Designing a minibinder against septicolysin

The target was septicolysin from Succinivibrio: MTLAEALMERAELKAKISAVSERIEDNILVQDNEAPGEDPKELLPELSSSIQRLRVLISQINRTNCITLIDGESLTDLIARRDCLMLEISSYKDFTETSRRSTDRARGSEIKIRPCIEVKELQKRLDTLSKELRELEVKLQRANWNTELIEG

The starting minibinder was: QELRFSRDEVERKAERAFEAAASIENSPEKIEEAEKALDFMLDLFDELRGGGEDLTPKEVLEILRSVKRKARSDPSEDFILLFLAGLFRN

The predicted pose of the binder on its target:
């Protein structure tokens, strides 16, 4: 199967595990003289089997990411770069929002508040980072479609 | 207990993917092609969904394969890839 298909199965397994867990939780306590709507003891093997499959799949995805090179850079390195870029973008969004609030001087305050970094400069950097993220996500997702999962 | 995607979720993610693809594209022609790909994808989603049932990942992938097949003469691949990144991130 492709790496993209493996990532999809991983998402499906996580959703299934969450749903089965919720069904167990909803049925684990019953009123005296009532049976649960579903027997949680029958659901536990399904949960265990799904978690075991998820473990195997995570290992296979991680192995595939480590050995797959795109332009001499592993998928693991690209993912790390994407994640750190997302963190930087999130930070600059917060800085930009904070800087904007300084232009709305607090009424009744004797203290004047000013931004030490102009909103325009923060926004320009944010735009650059956002473009880099989009280009990197295209590159990563293209690799997901074109890479076979290592299953052995 | 199956993973499914609602129409609203798909539309929201597709619109974000279109905006992202448009922001890295300088060609108005290619931006228009990506917008047509978005509209076509949503039409296929509505057709396959039928009466309000949410779609499985397999059904969404079949829609995306149809969009990609139609867009092979069309530079909309970035839209498709960015939409997939919104659904299944590595």

All structures and outcomes described here were computed by a prediction model rather than measured, and real binding may differ.

1. Binder mutation R89P left computed binding about level with the starting design, which remained the baseline. In the binder's tail, arginine had formed a salt bridge with target E137 while lying against the similarly charged target R82. Proline gave up both contacts but kept the backbone hydrogen bond to target R10, so the loss of an attraction and a repulsion may have balanced out.

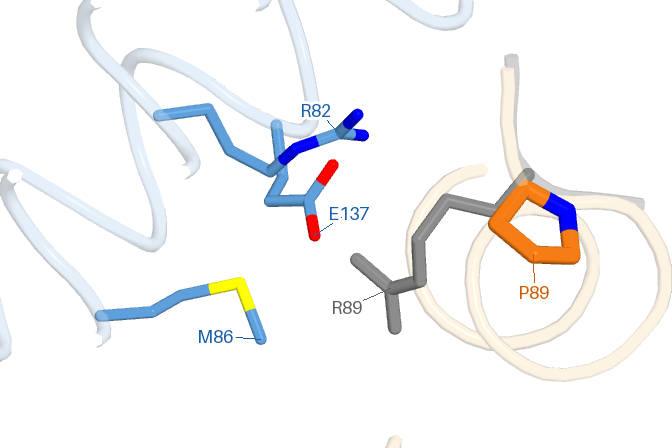
Binder mutation R89P near target R82, M86 and E137, with the old side chain gray, the new one orange and target residues blue. These views use one predicted model apiece and draw its polar contacts as dashes; the text counts only contacts that most of the models share.

2. P57E with N90R made the design far less likely to bind, by the model. Binder P57, in helix 3, had rested on target M8 and E12. The binder's terminal N90 had nestled against target L7 and I79 and hydrogen-bonded to N65 and N144. The candidate could not be placed reliably. Glutamate may have repelled target E12, or arginine may have been too long for the asparagine's site.

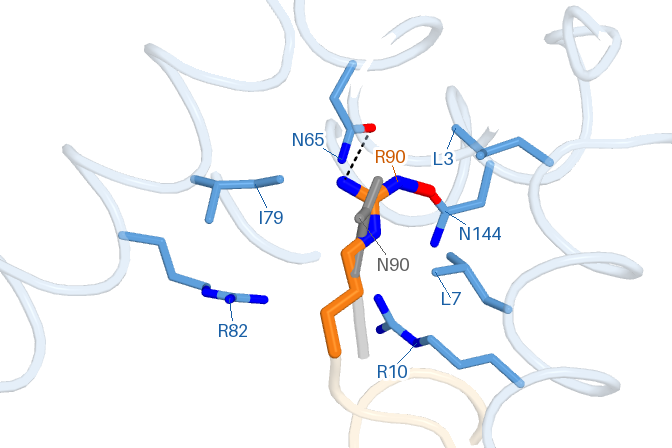
Binder mutation N90R among target L7, N65, I79, R82 and N144.

3. L81N was predicted to weaken binding severely. From helix 4, binder L81 had lain across target V138, Q141 and R142, and with asparagine there the model found no convincing complex. Polar residues such as glutamine and arginine still have hydrocarbon stems, which leucine probably covered much better than a small amide could.

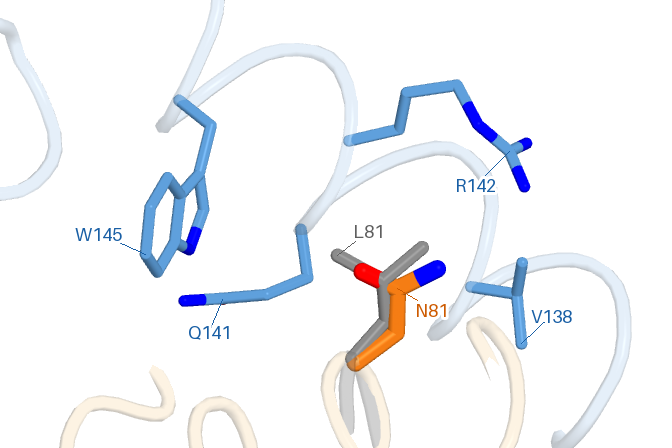
Binder mutation L81N, laid onto the earlier design's pose, beside target V138, Q141, R142 and W145.

4. The candidate combining L3F, S23T, L82F and R89F was far inferior by the score. Binder L3 had touched target A11, E12 and A15, binder S23 had hydrogen-bonded to target R134, and binder L82 had leaned on target R134 and V138. Replacing R89 also removed the partner of target E137. Three new aromatic rings may have crowded the interface, but no dependable arrangement emerged, and no single mutation could be blamed.

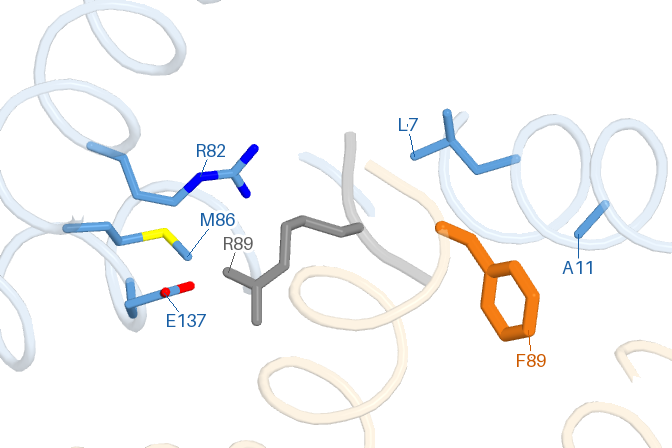
Binder mutation R89F with target L7, A11, R82, M86 and E137.

5. With A85T and N90L, computed binding went down sharply, and the binder's placement became uncertain. Binder A85 had sat against target E137, where a branched threonine may not have fitted. Leucine at position 90, though close to asparagine in size, had no amide to offer target N65 and N144. Either change could have been responsible.

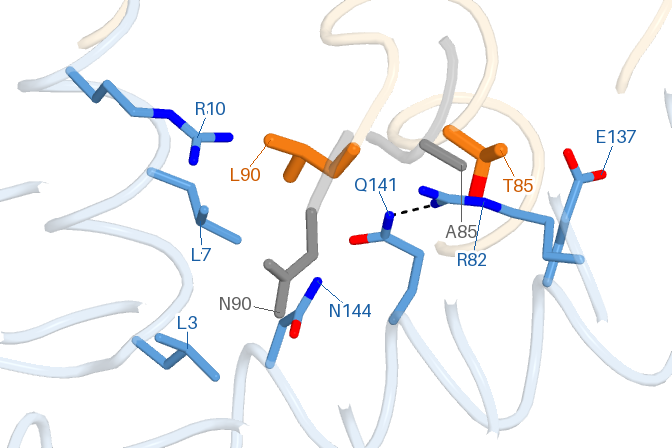
Binder mutations N90L and A85T near target L7, R82, E137, Q141 and N144.

6. K58R with L61M was predicted to strengthen binding, and this candidate became the baseline. In helix 3, binder K58 had only grazed target M8, whereas arginine formed a salt bridge with target E12. The flexible methionine preserved leucine's contacts with target M8 and W145, and binder F88 gained one with target L7. The new charge pair was a plausible cause, although neither mutation was tested alone.

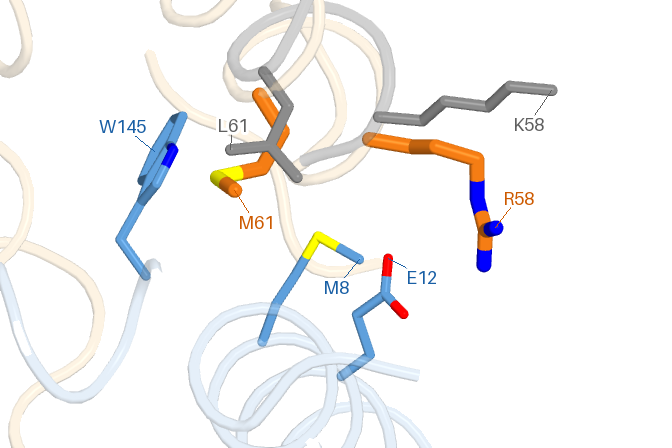
Binder mutations L61M and K58R with target M8, E12 and W145.

7. A85G was superior by the score and was carried forward. In the baseline, binder A85 had pressed against target Q141. Glycine only brushed target E137 and Q141, while binder L82 gained contact with E137. Glycine usually costs a helix some stability, but removing the methyl group may have let helix 4 settle more comfortably on the target.

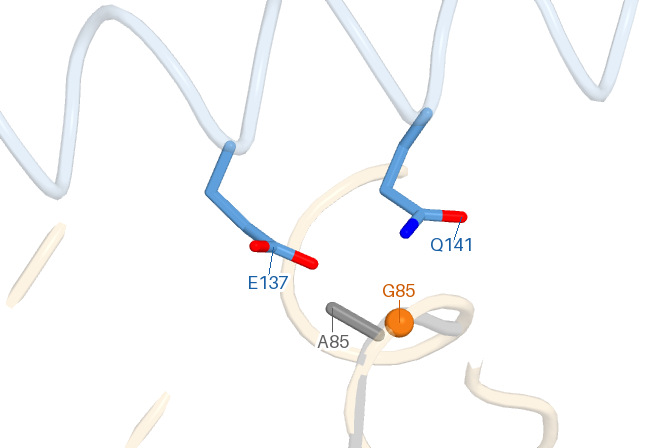
Binder mutation A85G beside target E137 and Q141.

8. Computed binding went up with Q1G, I24L, F40R and G86L, and all four entered the baseline. In helix 1, binder I24 had been making only glancing contact with target K131 and R134, while leucine lay against R134 and E135. None of the other new residues touched the target consistently. Leucine's different branching may have improved the fit, but indirect effects from its companions could not be excluded.

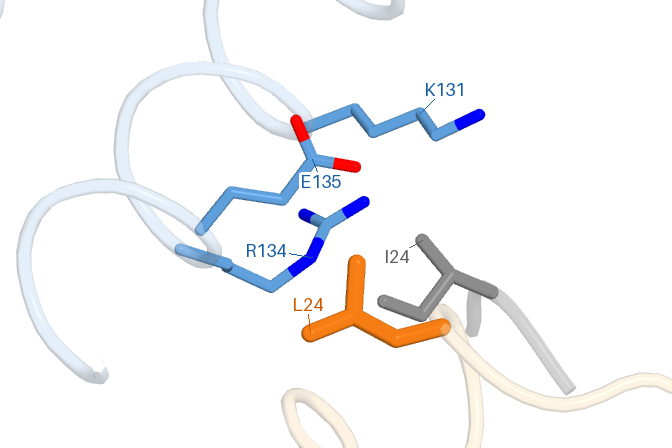
Binder mutation I24L with target K131, R134 and E135.

9. A20D with R89P was about as likely to bind as the baseline, by the model, and was not kept. Aspartate in helix 1 rested on target R134 as alanine had, without forming a salt bridge. Proline again lost contact with target R82 and retained the backbone hydrogen bond to target R10, suggesting that the binder's arginine side chain added little overall.

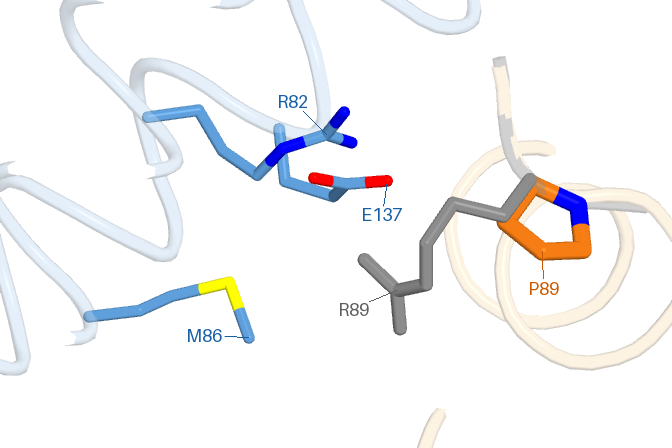
Binder mutation R89P beside target R82, M86 and E137.

10. Pairing A20D with S23A sent computed binding steeply down. Alanine lacked the hydroxyl that had hydrogen-bonded to target R134, and the binder shifted, leaving its A23 just within reach of target K93. Binder positions 20 and 24 both came away from R134. Since A20D had been tolerated in the previous candidate, losing the serine was the likelier cause.

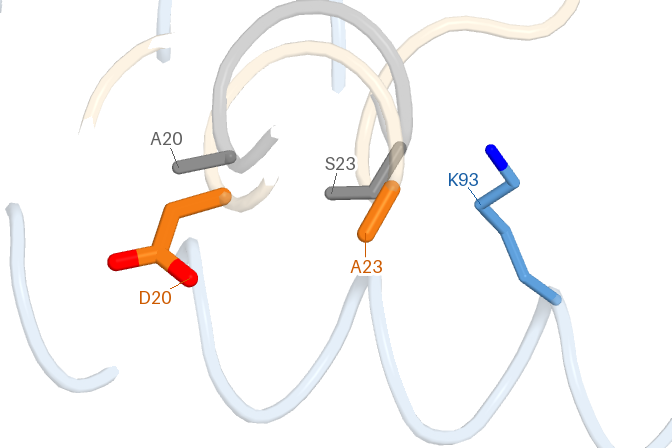
Binder mutations S23A and A20D near target K93, with the old binder laid onto the new pose.

11. L64Q proved far inferior by the score. Binder L64 had lain against target W145, but glutamine made no lasting contact with the target. The salt bridges from binder R58 to target E12 and from binder R65 to target E5 also disappeared. Hydrophobic contact with the tryptophan probably helped hold helix 3 where those charges could pair.

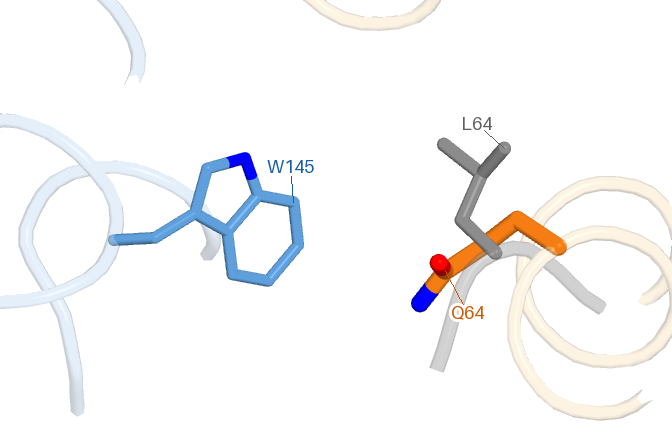
Binder mutation L64Q beside target W145.

12. A20D with L38H was predicted to leave binding essentially unchanged, so the baseline stood. Aspartate again stayed against target R134, and binder position 38, in helix 2, had no regular target contact before or after. A salt bridge appeared between binder E77 and target R142 without bringing a net gain.

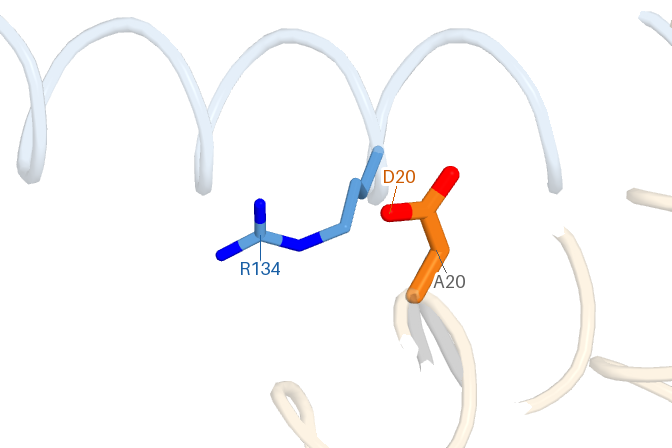
Binder mutation A20D next to target R134.

13. R65K roughly tied with the baseline by the score and was not adopted. Lysine reproduced both of the binder arginine's interactions, pairing with target E5 and lying along target W145. A positive charge on a long hydrocarbon stem appeared to be enough here.

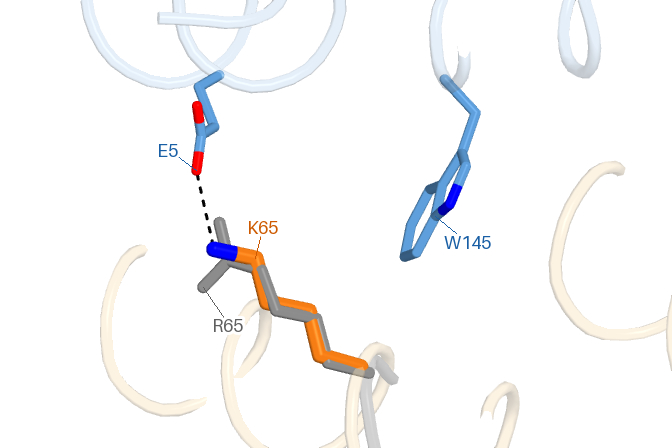
Binder mutation R65K with target E5 and W145.

14. By the model, G85Y with F88L was much less likely to bind, and no trustworthy complex was obtained. The ring of binder F88 had covered a hydrophobic patch of target L7, M8 and A11, which leucine may have filled less well. Tyrosine also added bulk near target Q141, at a position where trimming alanine to glycine had helped. The two effects could not be separated.

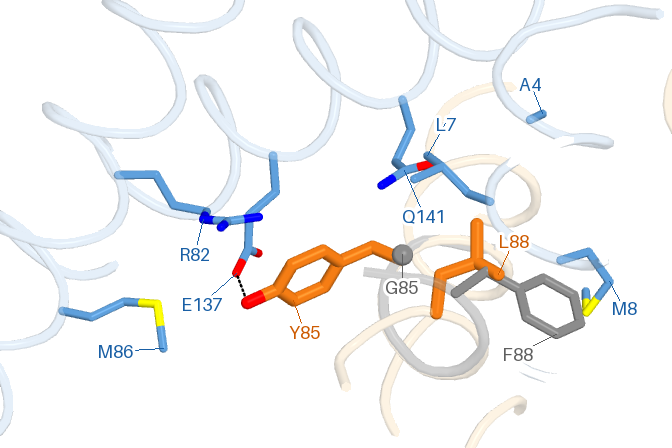
Binder mutations F88L and G85Y among target L7, M8, E137 and Q141.

15. Together, E2V, M61I, K68F and R89N were predicted to weaken binding greatly. Contact with target W145 thinned along helix 3: binder I61 kept only target M8, binder F68 merely skimmed the ring that lysine had lain against, and binder L64 lost it too. Binder N89 retained the backbone bond to target R10, and position 2 still had no stable contact. Loosening around the tryptophan was a reasonable explanation, though it could not be traced to one mutation.

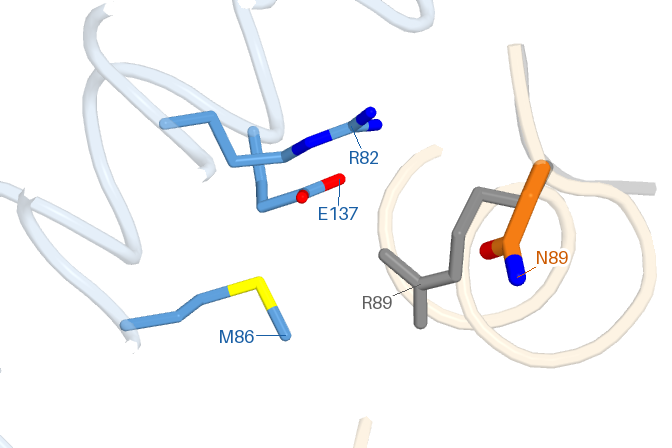
Binder mutation R89N near target R82, M86 and E137.

16. Computed binding held about steady with E53G and S76A, and neither was retained. Binder position 53, in a loop, and position 76, in helix 4, made no sustained contact with the target in either form, which probably explained the lack of effect.

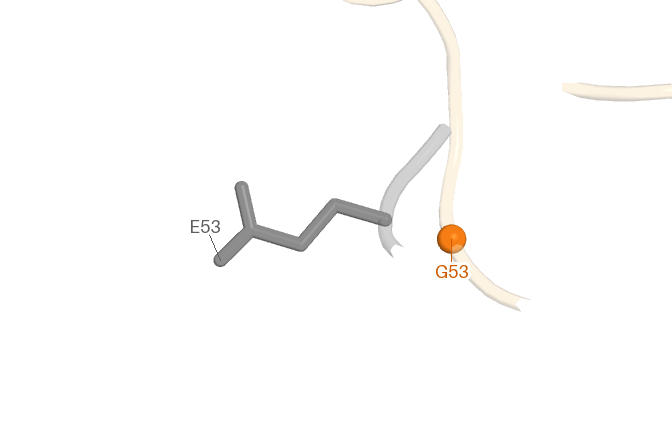
Binder mutation E53G, with no target residue close enough to be drawn.

The best design overall came from candidate 8 and carried Q1G, I24L, F40R, K58R, L61M, A85G and G86L. It was far superior to the start by the score, and its interface was predicted with confidence.

Its sequence was: GELRFSRDEVERKAERAFEAAASLENSPEKIEEAEKALDRMLDLFDELRGGGEDLTPREVMEILRSVKRKARSDPSEDFILLFLGLLFRN

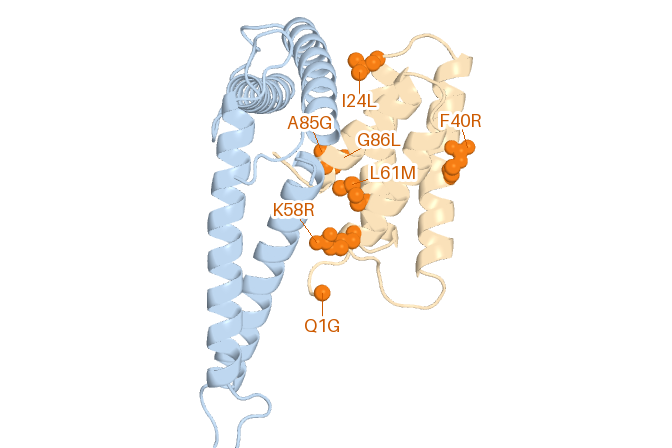
The whole final complex, with the target pale blue, the binder pale orange and side chains that differ from the start as orange spheres.

Against this target, the predictions favored a hydrophobic center. Binder M61, L64 and L84 gathered around target W145, binder P57 and F88 met target M8, and binder L81 and L82 covered the target's stretch from E137 to R142. Complementary charges flanked that center: arginine at binder position 58 for target E12, arginine or lysine at 65 for target E5, and aspartate at 78 for target R142.

The model also preferred glycine at binder position 85, and probably leucine at 24 beside a serine at 23 that could hydrogen-bond to target R134. Binder N90 appeared worth keeping for its bonds to target N65 and N144, although it was never changed alone. Position 20 tolerated aspartate, and 89 tolerated proline. The clearest changes to avoid were polar replacements for binder L64 and L81. Bulk at 85 and the loss of S23, F88 or N90 also looked risky, on the weaker evidence of combined mutations.